The target was a response regulator receiver domain-containing protein from Chitinophaga.

Target sequence: MHKRTIMMIDDDADDRQLFCDALQEVAPGTHALVFESGVEALSRLQDNTVSVPDYIFLDINMPLMNGKECLSALKKIAHLKLTQIIMLSTSAMREDFNESMELGAQFFMTKPSSFTDLCENIRNVLENKFKHMLRN

Starting minibinder sequence: MEELIKRLEEIKEELEKENNEEKILYGLFIANSAADDYFLKTEPELSGIEITKKALKVFKEVLKELYNEQLA

Backbone model:
Amino acid sequence: MHKRTIMMIDDDADDRQLFCDALQEVAPGTHALVFESGVEALSRLQDNTVSVPDYIFLDINMPLMNGKECLSALKKIAHLKLTQIIMLSTSAMREDFNESMELGAQFFMTKPSSFTDLCENIRNVLENKFKHMLRN
Amino acid sequence: MEELIKRLEEIKEELEKENNEEKILYGLFIANSAADDYFLKTEPELSGIEITKKALKVFKEVLKELYNEQLA
Repeated sequence: MHKRTIMMIDDDADDRQLFCDALQEVAPGTHALVFESGVEALSRLQDNTVSVPDYIFLDINMPLMNGKECLSALKKIAHLKLTQIIMLSTSAMREDFNESMELGAQFFMTKPSSFTDLCENIRNVLENKFKHMLRN
Repeated sequence: MEELIKRLEEIKEELEKENNEEKILYGLFIANSAADDYFLKTEPELSGIEITKKALKVFKEVLKELYNEQLA
């Protein structure tokens, strides 16, 4: 049995719920971990009180600790070396792309406007299809 | 290493044909991710930070012109 652990860090409760619903739709056998803050997520990951995620979906626009600060801290955690971090933003700002890349994020995407698009995006990440999305 | 350079050159050629700015940015991310994946596989003893730095160096060398356009 191959069970994946998928983490989402986003301060918006509606976005967290939509993510969980989409994950259940496209990958019902996965272990979902959701956090409303980077501080709490980092604490749990550093103390090894949660499973090591295969993927982290990380919202850039969070209060207190924004997603770029969280990304930087996550990349320093040795046991997350193979974890793929996907940055989420409401819009694709050039500086956000460049900074996320330099901090070590695996990919960057805008938050989809529909549940169908969210499901497709999650499916593409889990199947590693983002590495071939140049035509879209 | 030759495998990585070849893959990055293929992506570069695709991006040189693209005129949509957002797709070019995504393509640059894909290219850097390919370099990151390469070093994760070939140099597993390096830390995540060291791998990120090595991947960025190779990525920027191959895609220098496109990367510089996105910084401007």

All structures and effects on binding described here were predicted by computation, and none was measured.

The first mutant carried Ile51Asp in helix 3 of the binder, where the isoleucine had only grazed target Lys81. It was far inferior by the score, and the starting design remained the incumbent. The mutant could not be placed on the target with confidence. So marginal a contact does not explain the loss, although a charged residue with a poor helix propensity may have unsettled the binder's own fold.

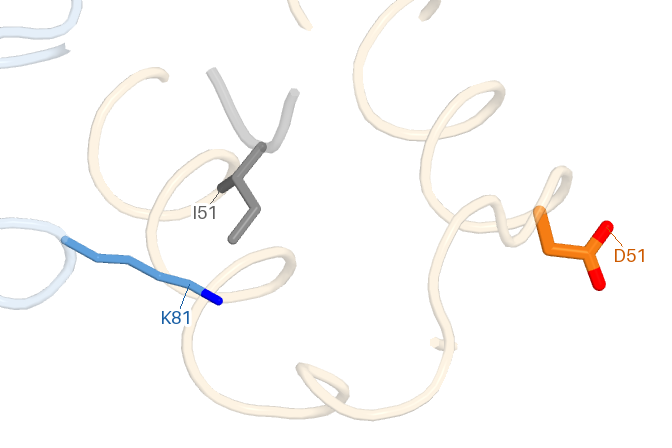
Ile51Asp overlaid on the earlier design's pose, with the old side chain in gray, the new one in orange and target Lys81 in blue. Here and below, any dashes link polar atoms that lie close in one sampled model; the description keeps to bonds found in a majority of the models.

Phe59Asp, also in helix 3, replaced an aromatic ring that rested against target Met101. The score left this mutant about level with the incumbent, and it was not kept. Asp59 made no persistent target contact, and binder Tyr67 lost its hydrogen bond to target Glu102. Both interactions appeared dispensable here, perhaps because other binder residues still covered Met101 and Glu102.

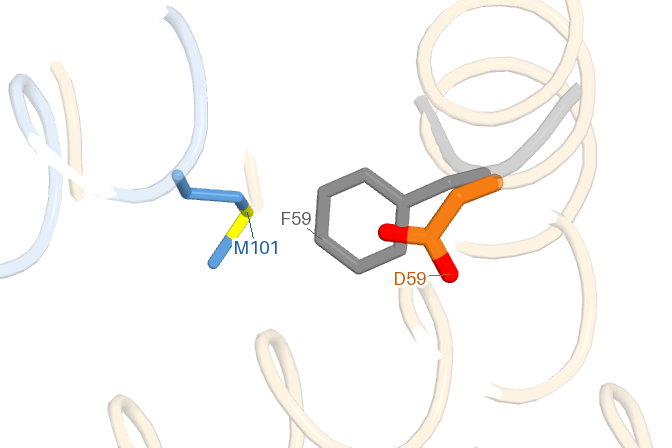
Phe59Asp in the binder, beside target Met101.

In helix 2, Asp36Met exchanged a carboxylate that lay just within reach of target Gln106 for a longer, nonpolar side chain. This mutant was far superior by the score and became the incumbent. Met36 lay against target Gly104 and Gln106, and binder Thr52 also gained contact with Gly104. A glycine leaves the backbone of a loop exposed, and flexible methionine probably covered that surface better than a short, strongly hydrated aspartate could.

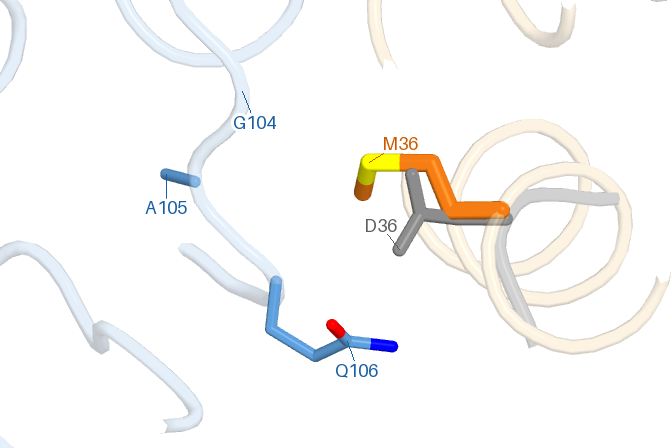
Asp36Met with target Gly104, Ala105 and Gln106.

Glu14Ile in helix 1 was combined with Ser33Ala in helix 2. Glu14 had skimmed target Leu134 and Arg135, whereas Ser33 sat against target Gln106 and formed hydrogen bonds with it, including to its backbone. By the score, the pair was far inferior to the incumbent, and no reliable binding mode emerged. Removal of the serine hydroxyl was a plausible cause, but neither substitution was tested alone.

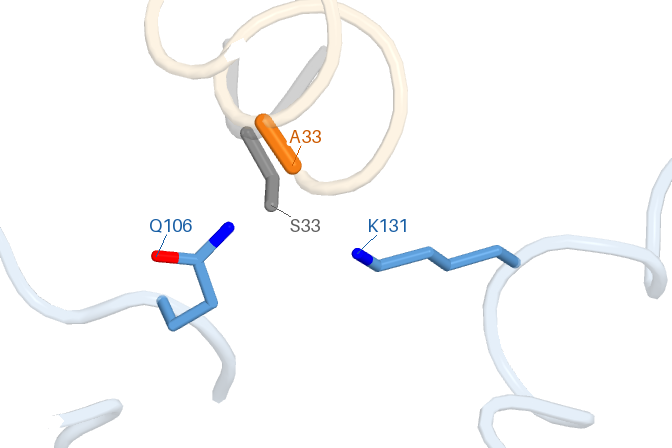
Ser33Ala overlaid on the earlier design's pose, with target Gln106 and Lys131.

The next mutant joined Leu25Glu and Tyr26Met in helix 2 with Leu56Arg in helix 3. Leu25 had contacted target Phe97, Tyr26 target Phe97 and Phe107, and Leu56 target Met101 and Glu102. The combination proved far inferior by the score. Glu25 still met Phe97, Met26 touched target Phe107 and Met133, and Arg56 kept the leucine's partners while adding a salt bridge to Glu102. Placing charges against nonpolar side chains may have cost more than the bridge returned, although the individual effects could not be separated.

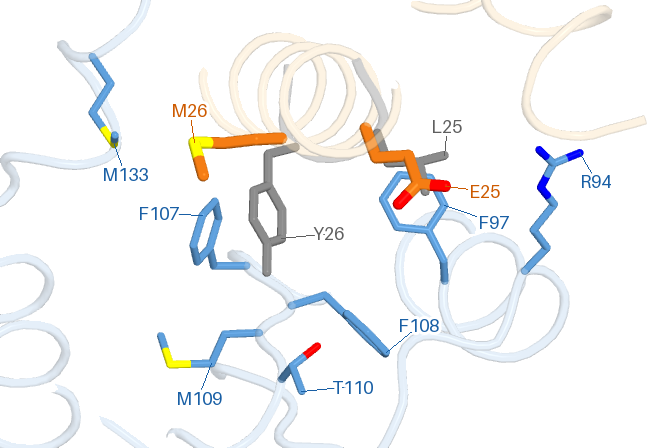
Tyr26Met and Leu25Glu among target residues including Arg94, Phe97, Phe107 and Met133.

Lys60Ala truncated a helix 3 lysine that formed a salt bridge with target Glu102. The score rated the mutant far inferior, and its position on the target became uncertain. Because alanine has neither the reach nor the charge to pair with glutamate, this single substitution suggested that the bridge was an important anchor.

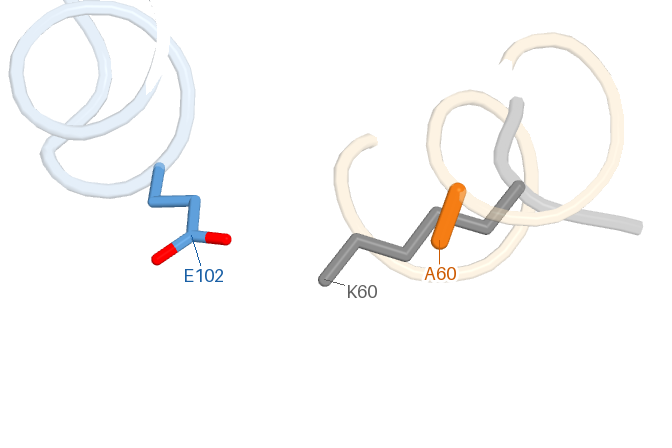
Lys60Ala overlaid on the earlier design's pose, with target Glu102.

Phe29His altered a helix 2 ring nestled among target Phe97, Ser100, Met101, Ala105, Gln106, Phe107 and Phe108. This mutant was inferior by the score. His29 formed a hydrogen bond to the Ala105 backbone but no longer lay against Phe97 or Gln106. Elsewhere, binder Leu25 gained contact with target Arg94, binder Leu56 parted from Met101, and binder Tyr67 lost a hydrogen bond to target Asn98. The smaller, more polar ring was probably a poorer match for this largely hydrophobic pocket.

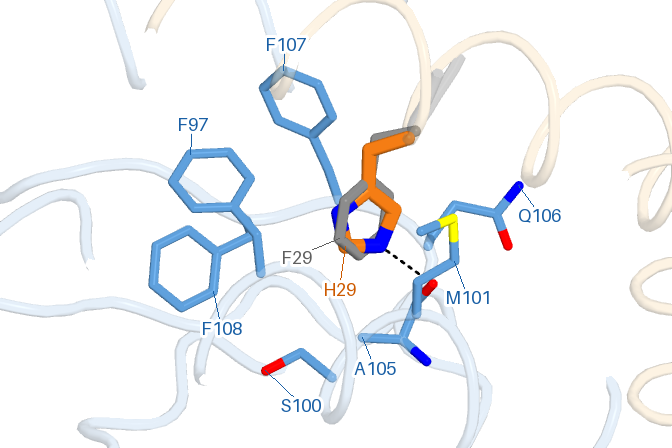
Phe29His with target Phe97, Ser100, Met101 and Ala105 through Phe108.

Tyr26Gln was paired with Leu46Tyr in the loop after helix 2. Tyr26 had leaned on target Phe97 and Phe107, and Leu46 used its backbone to form a hydrogen bond with target Lys81. The score was essentially unchanged, so the incumbent stood. Gln26 retained both aromatic partners and Tyr46 retained the hydrogen bond, as might be expected of an interaction that does not involve the side chain.

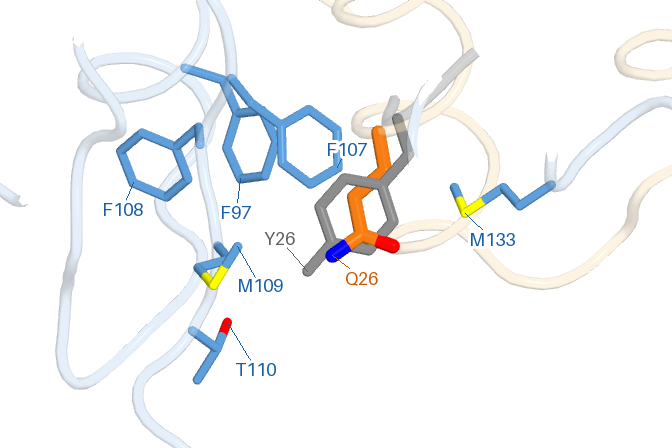
Tyr26Gln near target Phe97, Phe107 through Thr110, and Met133.

Leu28Val shortened a helix 2 residue that made only glancing contact with target Met101. The result was inferior by the score. Val28 kept that faint contact, while the hydrogen bond from binder Tyr67 to target Asn98 disappeared. The local contacts offered no explanation, but β-branched valine is less suited to a helix than leucine and may have shifted the binder's internal packing.

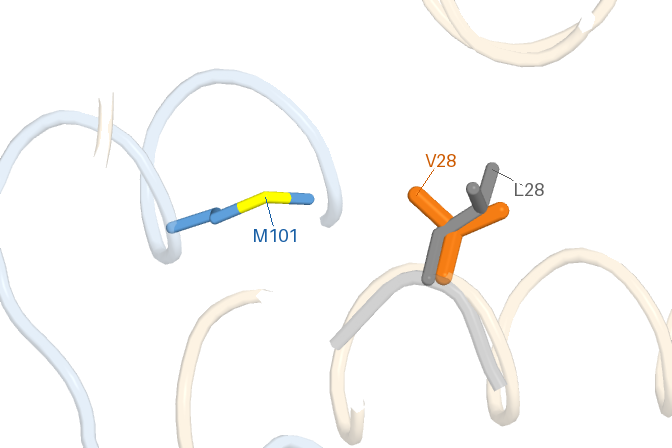
Leu28Val next to target Met101.

Another mutant carried Asp37Phe in helix 2 and Ile51Gln in helix 3. Asp37 had formed a hydrogen bond with target Gln106 and a salt bridge with target Lys131, while Ile51 brushed target Lys81. Far inferior by the score, this mutant yielded no dependable model of the complex. Phenylalanine could supply neither polar interaction, but position 51 had already responded poorly to a polar replacement, so either substitution could have been responsible.

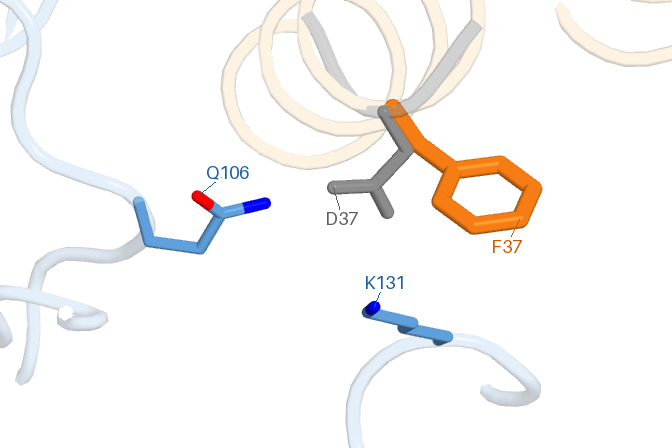
Asp37Phe overlaid on the earlier design's pose, with target Gln106 and Lys131.

Gly48Lys in helix 3 was tested together with Glu69Tyr in helix 4. Gly48 had lightly touched target Lys75 and Lys81, and Glu69 had no consistent partner. The score placed the pair as inferior to the incumbent. Lys48 pressed against both target lysines and formed hydrogen bonds to the backbone of target Lys81 and Thr83, Tyr69 grazed target Arg94, and binder Tyr67 lost its bond to target Asn98. Repulsion among the lysines may have offset the added contacts, though a cost from Tyr69 could not be excluded.

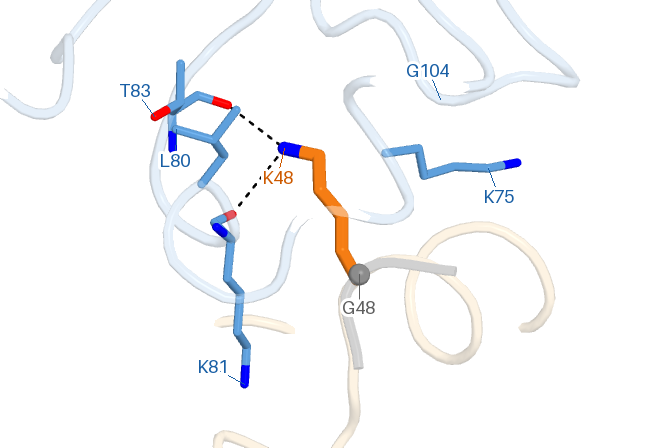
Gly48Lys with target Lys75, Leu80, Lys81, Thr83 and Gly104.

Gly48Ala added only a methyl group at the same site, on the fringe of target Lys75 and Lys81. It was superior by the score and was carried forward alongside Met36. Ala48 itself still made only slight contact. However, binder Leu25 now reached target Arg94, binder Leu40 reached target Leu82, and binder Tyr26 traded contact with target Phe107 for a hydrogen bond to target Thr110. Alanine probably steadied helix 3 without bringing another positive charge to the target's lysines.

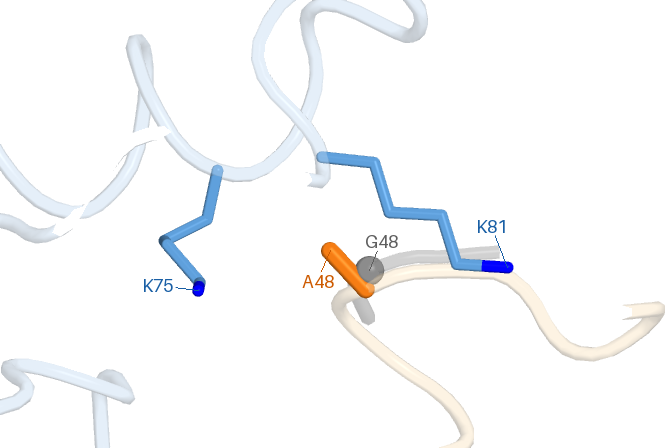
Gly48Ala beside target Lys75 and Lys81.

Arg7Glu reversed the charge of a helix 1 residue in marginal contact with target Lys131. Mutant and incumbent were comparable by the score, and the substitution was not adopted. Glu7 remained peripheral; binder Ile30 gained contact with Lys131, whereas binder Leu25 and Met36 drew away from target Arg94 and Gln106, respectively. No salt bridge appeared, so the complementary charge was presumably too loosely placed to matter.

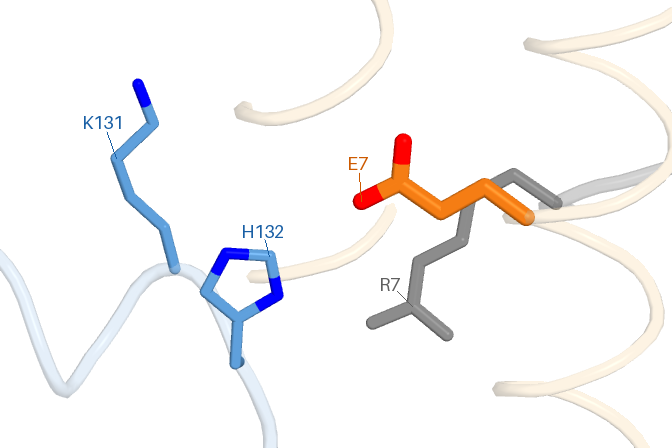
Arg7Glu near target Lys131 and His132.

Leu15Pro changed another helix 1 residue, one that scarcely reached target Leu134. By the score this mutant was far inferior, and the prediction did not settle on a trustworthy complex. Proline lacks the amide hydrogen needed for helical hydrogen bonding, which made damage to helix 1 a likelier cause than the loss of a faint contact.

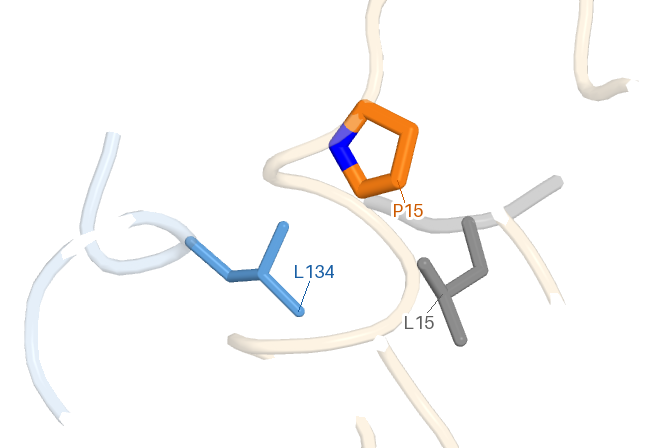
Leu15Pro overlaid on the earlier design's pose, with target Leu134.

Asp37His, made on its own, replaced the helix 2 carboxylate that engaged target Gln106 and Lys131. The mutant came out far inferior by the score. His37 held no lasting contact with the target, and binder Leu25 lost touch with target Arg94. The site therefore seemed to favor a compact, negatively charged hydrogen-bond acceptor over a bulkier, mostly neutral ring.

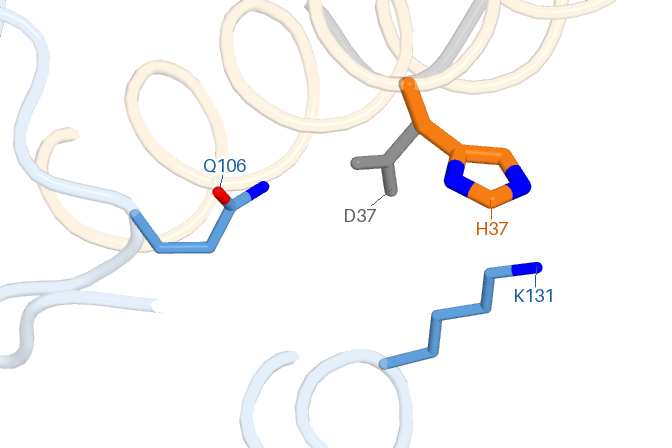
Asp37His with target Gln106 and Lys131.

Arg7Glu and Leu15Val in helix 1 were next combined with Asn32Tyr in helix 2. Arg7 and Leu15 had made slight contact with target Lys131 and Leu134, respectively, and Asn32 rested on target Met101. Superior by the score, this mutant became the incumbent with all three substitutions. Tyr32 lay against Met101 and formed a hydrogen bond to its backbone, while Glu7 and Val15 had no regular target partners.

Binder Glu22 gained a hydrogen bond to target Thr110, and binder Ile30 met target Phe130 and Lys131. In exchange, binder Asp37 lost its salt bridge, and binder Ile49 and Tyr67 drew back from target Lys76 and Asn98, respectively. Arg7Glu had been neutral alone, which pointed toward the other substitutions or their combination without singling out either.

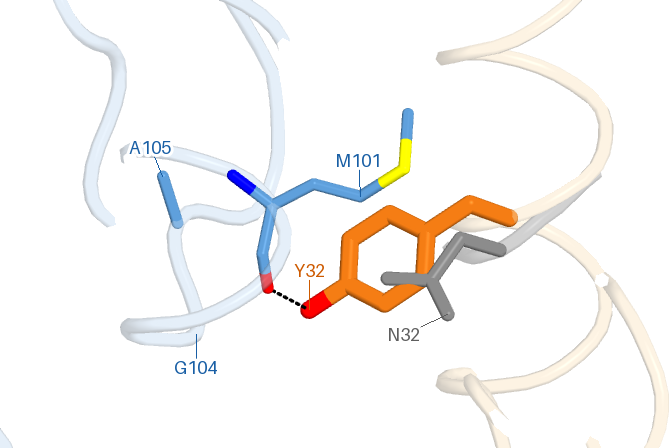
Asn32Tyr with target Met101, Gly104 and Ala105.

Phe29Ile put a branched aliphatic side chain in place of the ring enclosed by target Phe97, Ser100, Met101 and Ala105 through Phe108. The score marked it as far inferior. Ile29 kept Phe97, Met101, Phe107 and Phe108 as partners but missed Ser100, Ala105 and Gln106. Binder Glu22, Ile30 and Leu40 also lost their respective contacts with target Ala92, Leu134 and Leu82. Together with the histidine mutant, this implied that the pocket favored a side chain that was large and flat as well as nonpolar.

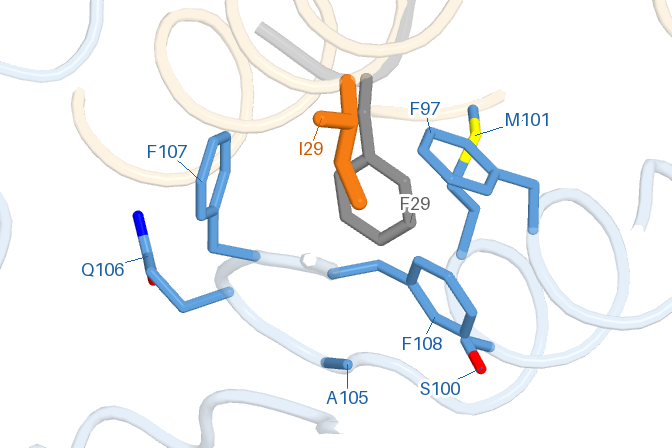
Phe29Ile among target Phe97, Ser100, Met101 and Ala105 through Phe108.

Tyr32Asn, which restored the starting residue, was accompanied by Gln70Tyr in helix 4. Tyr32 had touched target Met101 and bonded to its backbone, and Gln70 had formed hydrogen bonds with target Arg94 through both backbone and side chain. The pair was superior by the score and replaced the incumbent. Asn32 stayed against Met101 without the hydrogen bond, and Tyr70 lay against Arg94. An aromatic face can pair favorably with arginine, which may account for the gain, although neither substitution was isolated.

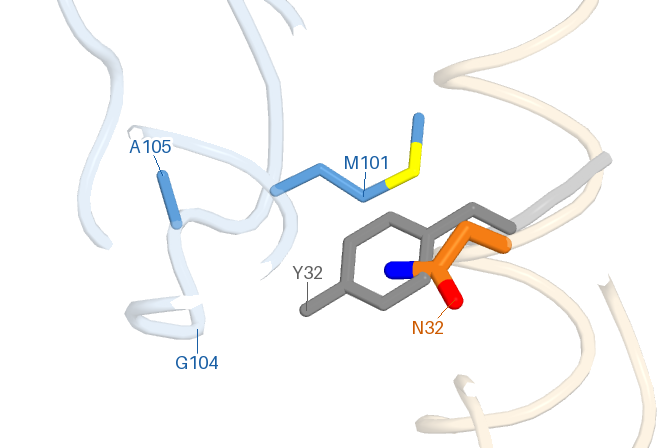
Tyr32Asn with target Met101, Gly104 and Ala105.

Tyr67Gln replaced a helix 4 ring that, in this incumbent, only skirted target Asn98 and Glu102. The mutant was far inferior by the score and was not retained. Gln67 had no stable target contact, and the salt bridge between binder Lys60 and target Glu102 was lost. The tyrosine may have supported the packing that positioned Lys60, consistent with the large penalty for Lys60Ala.

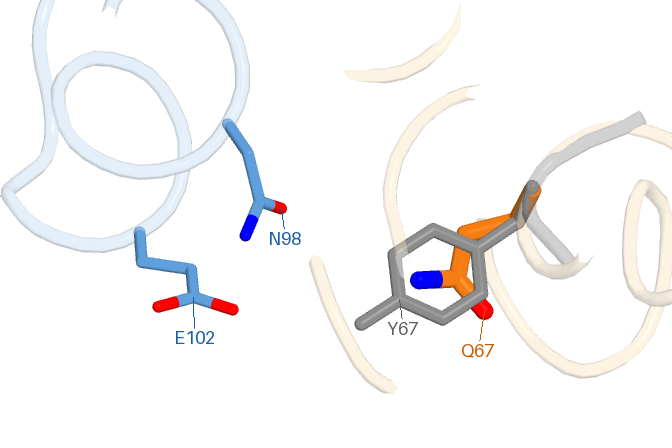
Tyr67Gln near target Asn98 and Glu102.

The best design overall carried Arg7Glu, Leu15Val, Asp36Met, Gly48Ala and Gln70Tyr, and was far superior to the starting design by the score. Its complex was predicted with confidence.

Final minibinder sequence: MEELIKELEEIKEEVEKENNEEKILYGLFIANSAAMDYFLKTEPELSAIEITKKALKVFKEVLKELYNEYLA

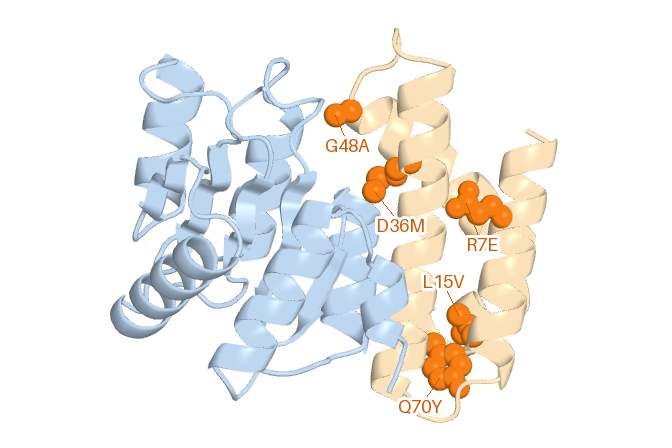
The final complex, with the target in pale blue, the binder in pale orange and the side chains that differ from the start as orange spheres.

Taken together, the predictions favored a binder whose helix 2 covered the hydrophobic surface around target Phe97, Met101 and Phe107. Phenylalanine was preferred at binder position 29, flanked by Leu25, Tyr26 and Ile30, and methionine was preferred to aspartate at position 36, over target Gly104. The favored polar anchors were binder Asp37, bonded to target Gln106, and binder Lys60, paired with target Glu102. Binder Ser33, bonded to the Gln106 backbone, probably belonged with them. Alanine at binder position 48 and tyrosine at 67 appeared to help indirectly, and tyrosine at 70 may have suited target Arg94. Binder positions 7, 32 and 59 tolerated the changes tried, as did 26 and 46 in one combination.

The predictions disfavored a smaller or more polar residue at binder position 29, rings at 37, and removal of Lys60 or Tyr67. They also went against proline at 15, valine at 28 and aspartate at 51, although those positions hardly touched the target. Less certainly, because the evidence came from combined substitutions, they argued against placing charges on the target's hydrophobic surface or a lysine beside target Lys75 and Lys81.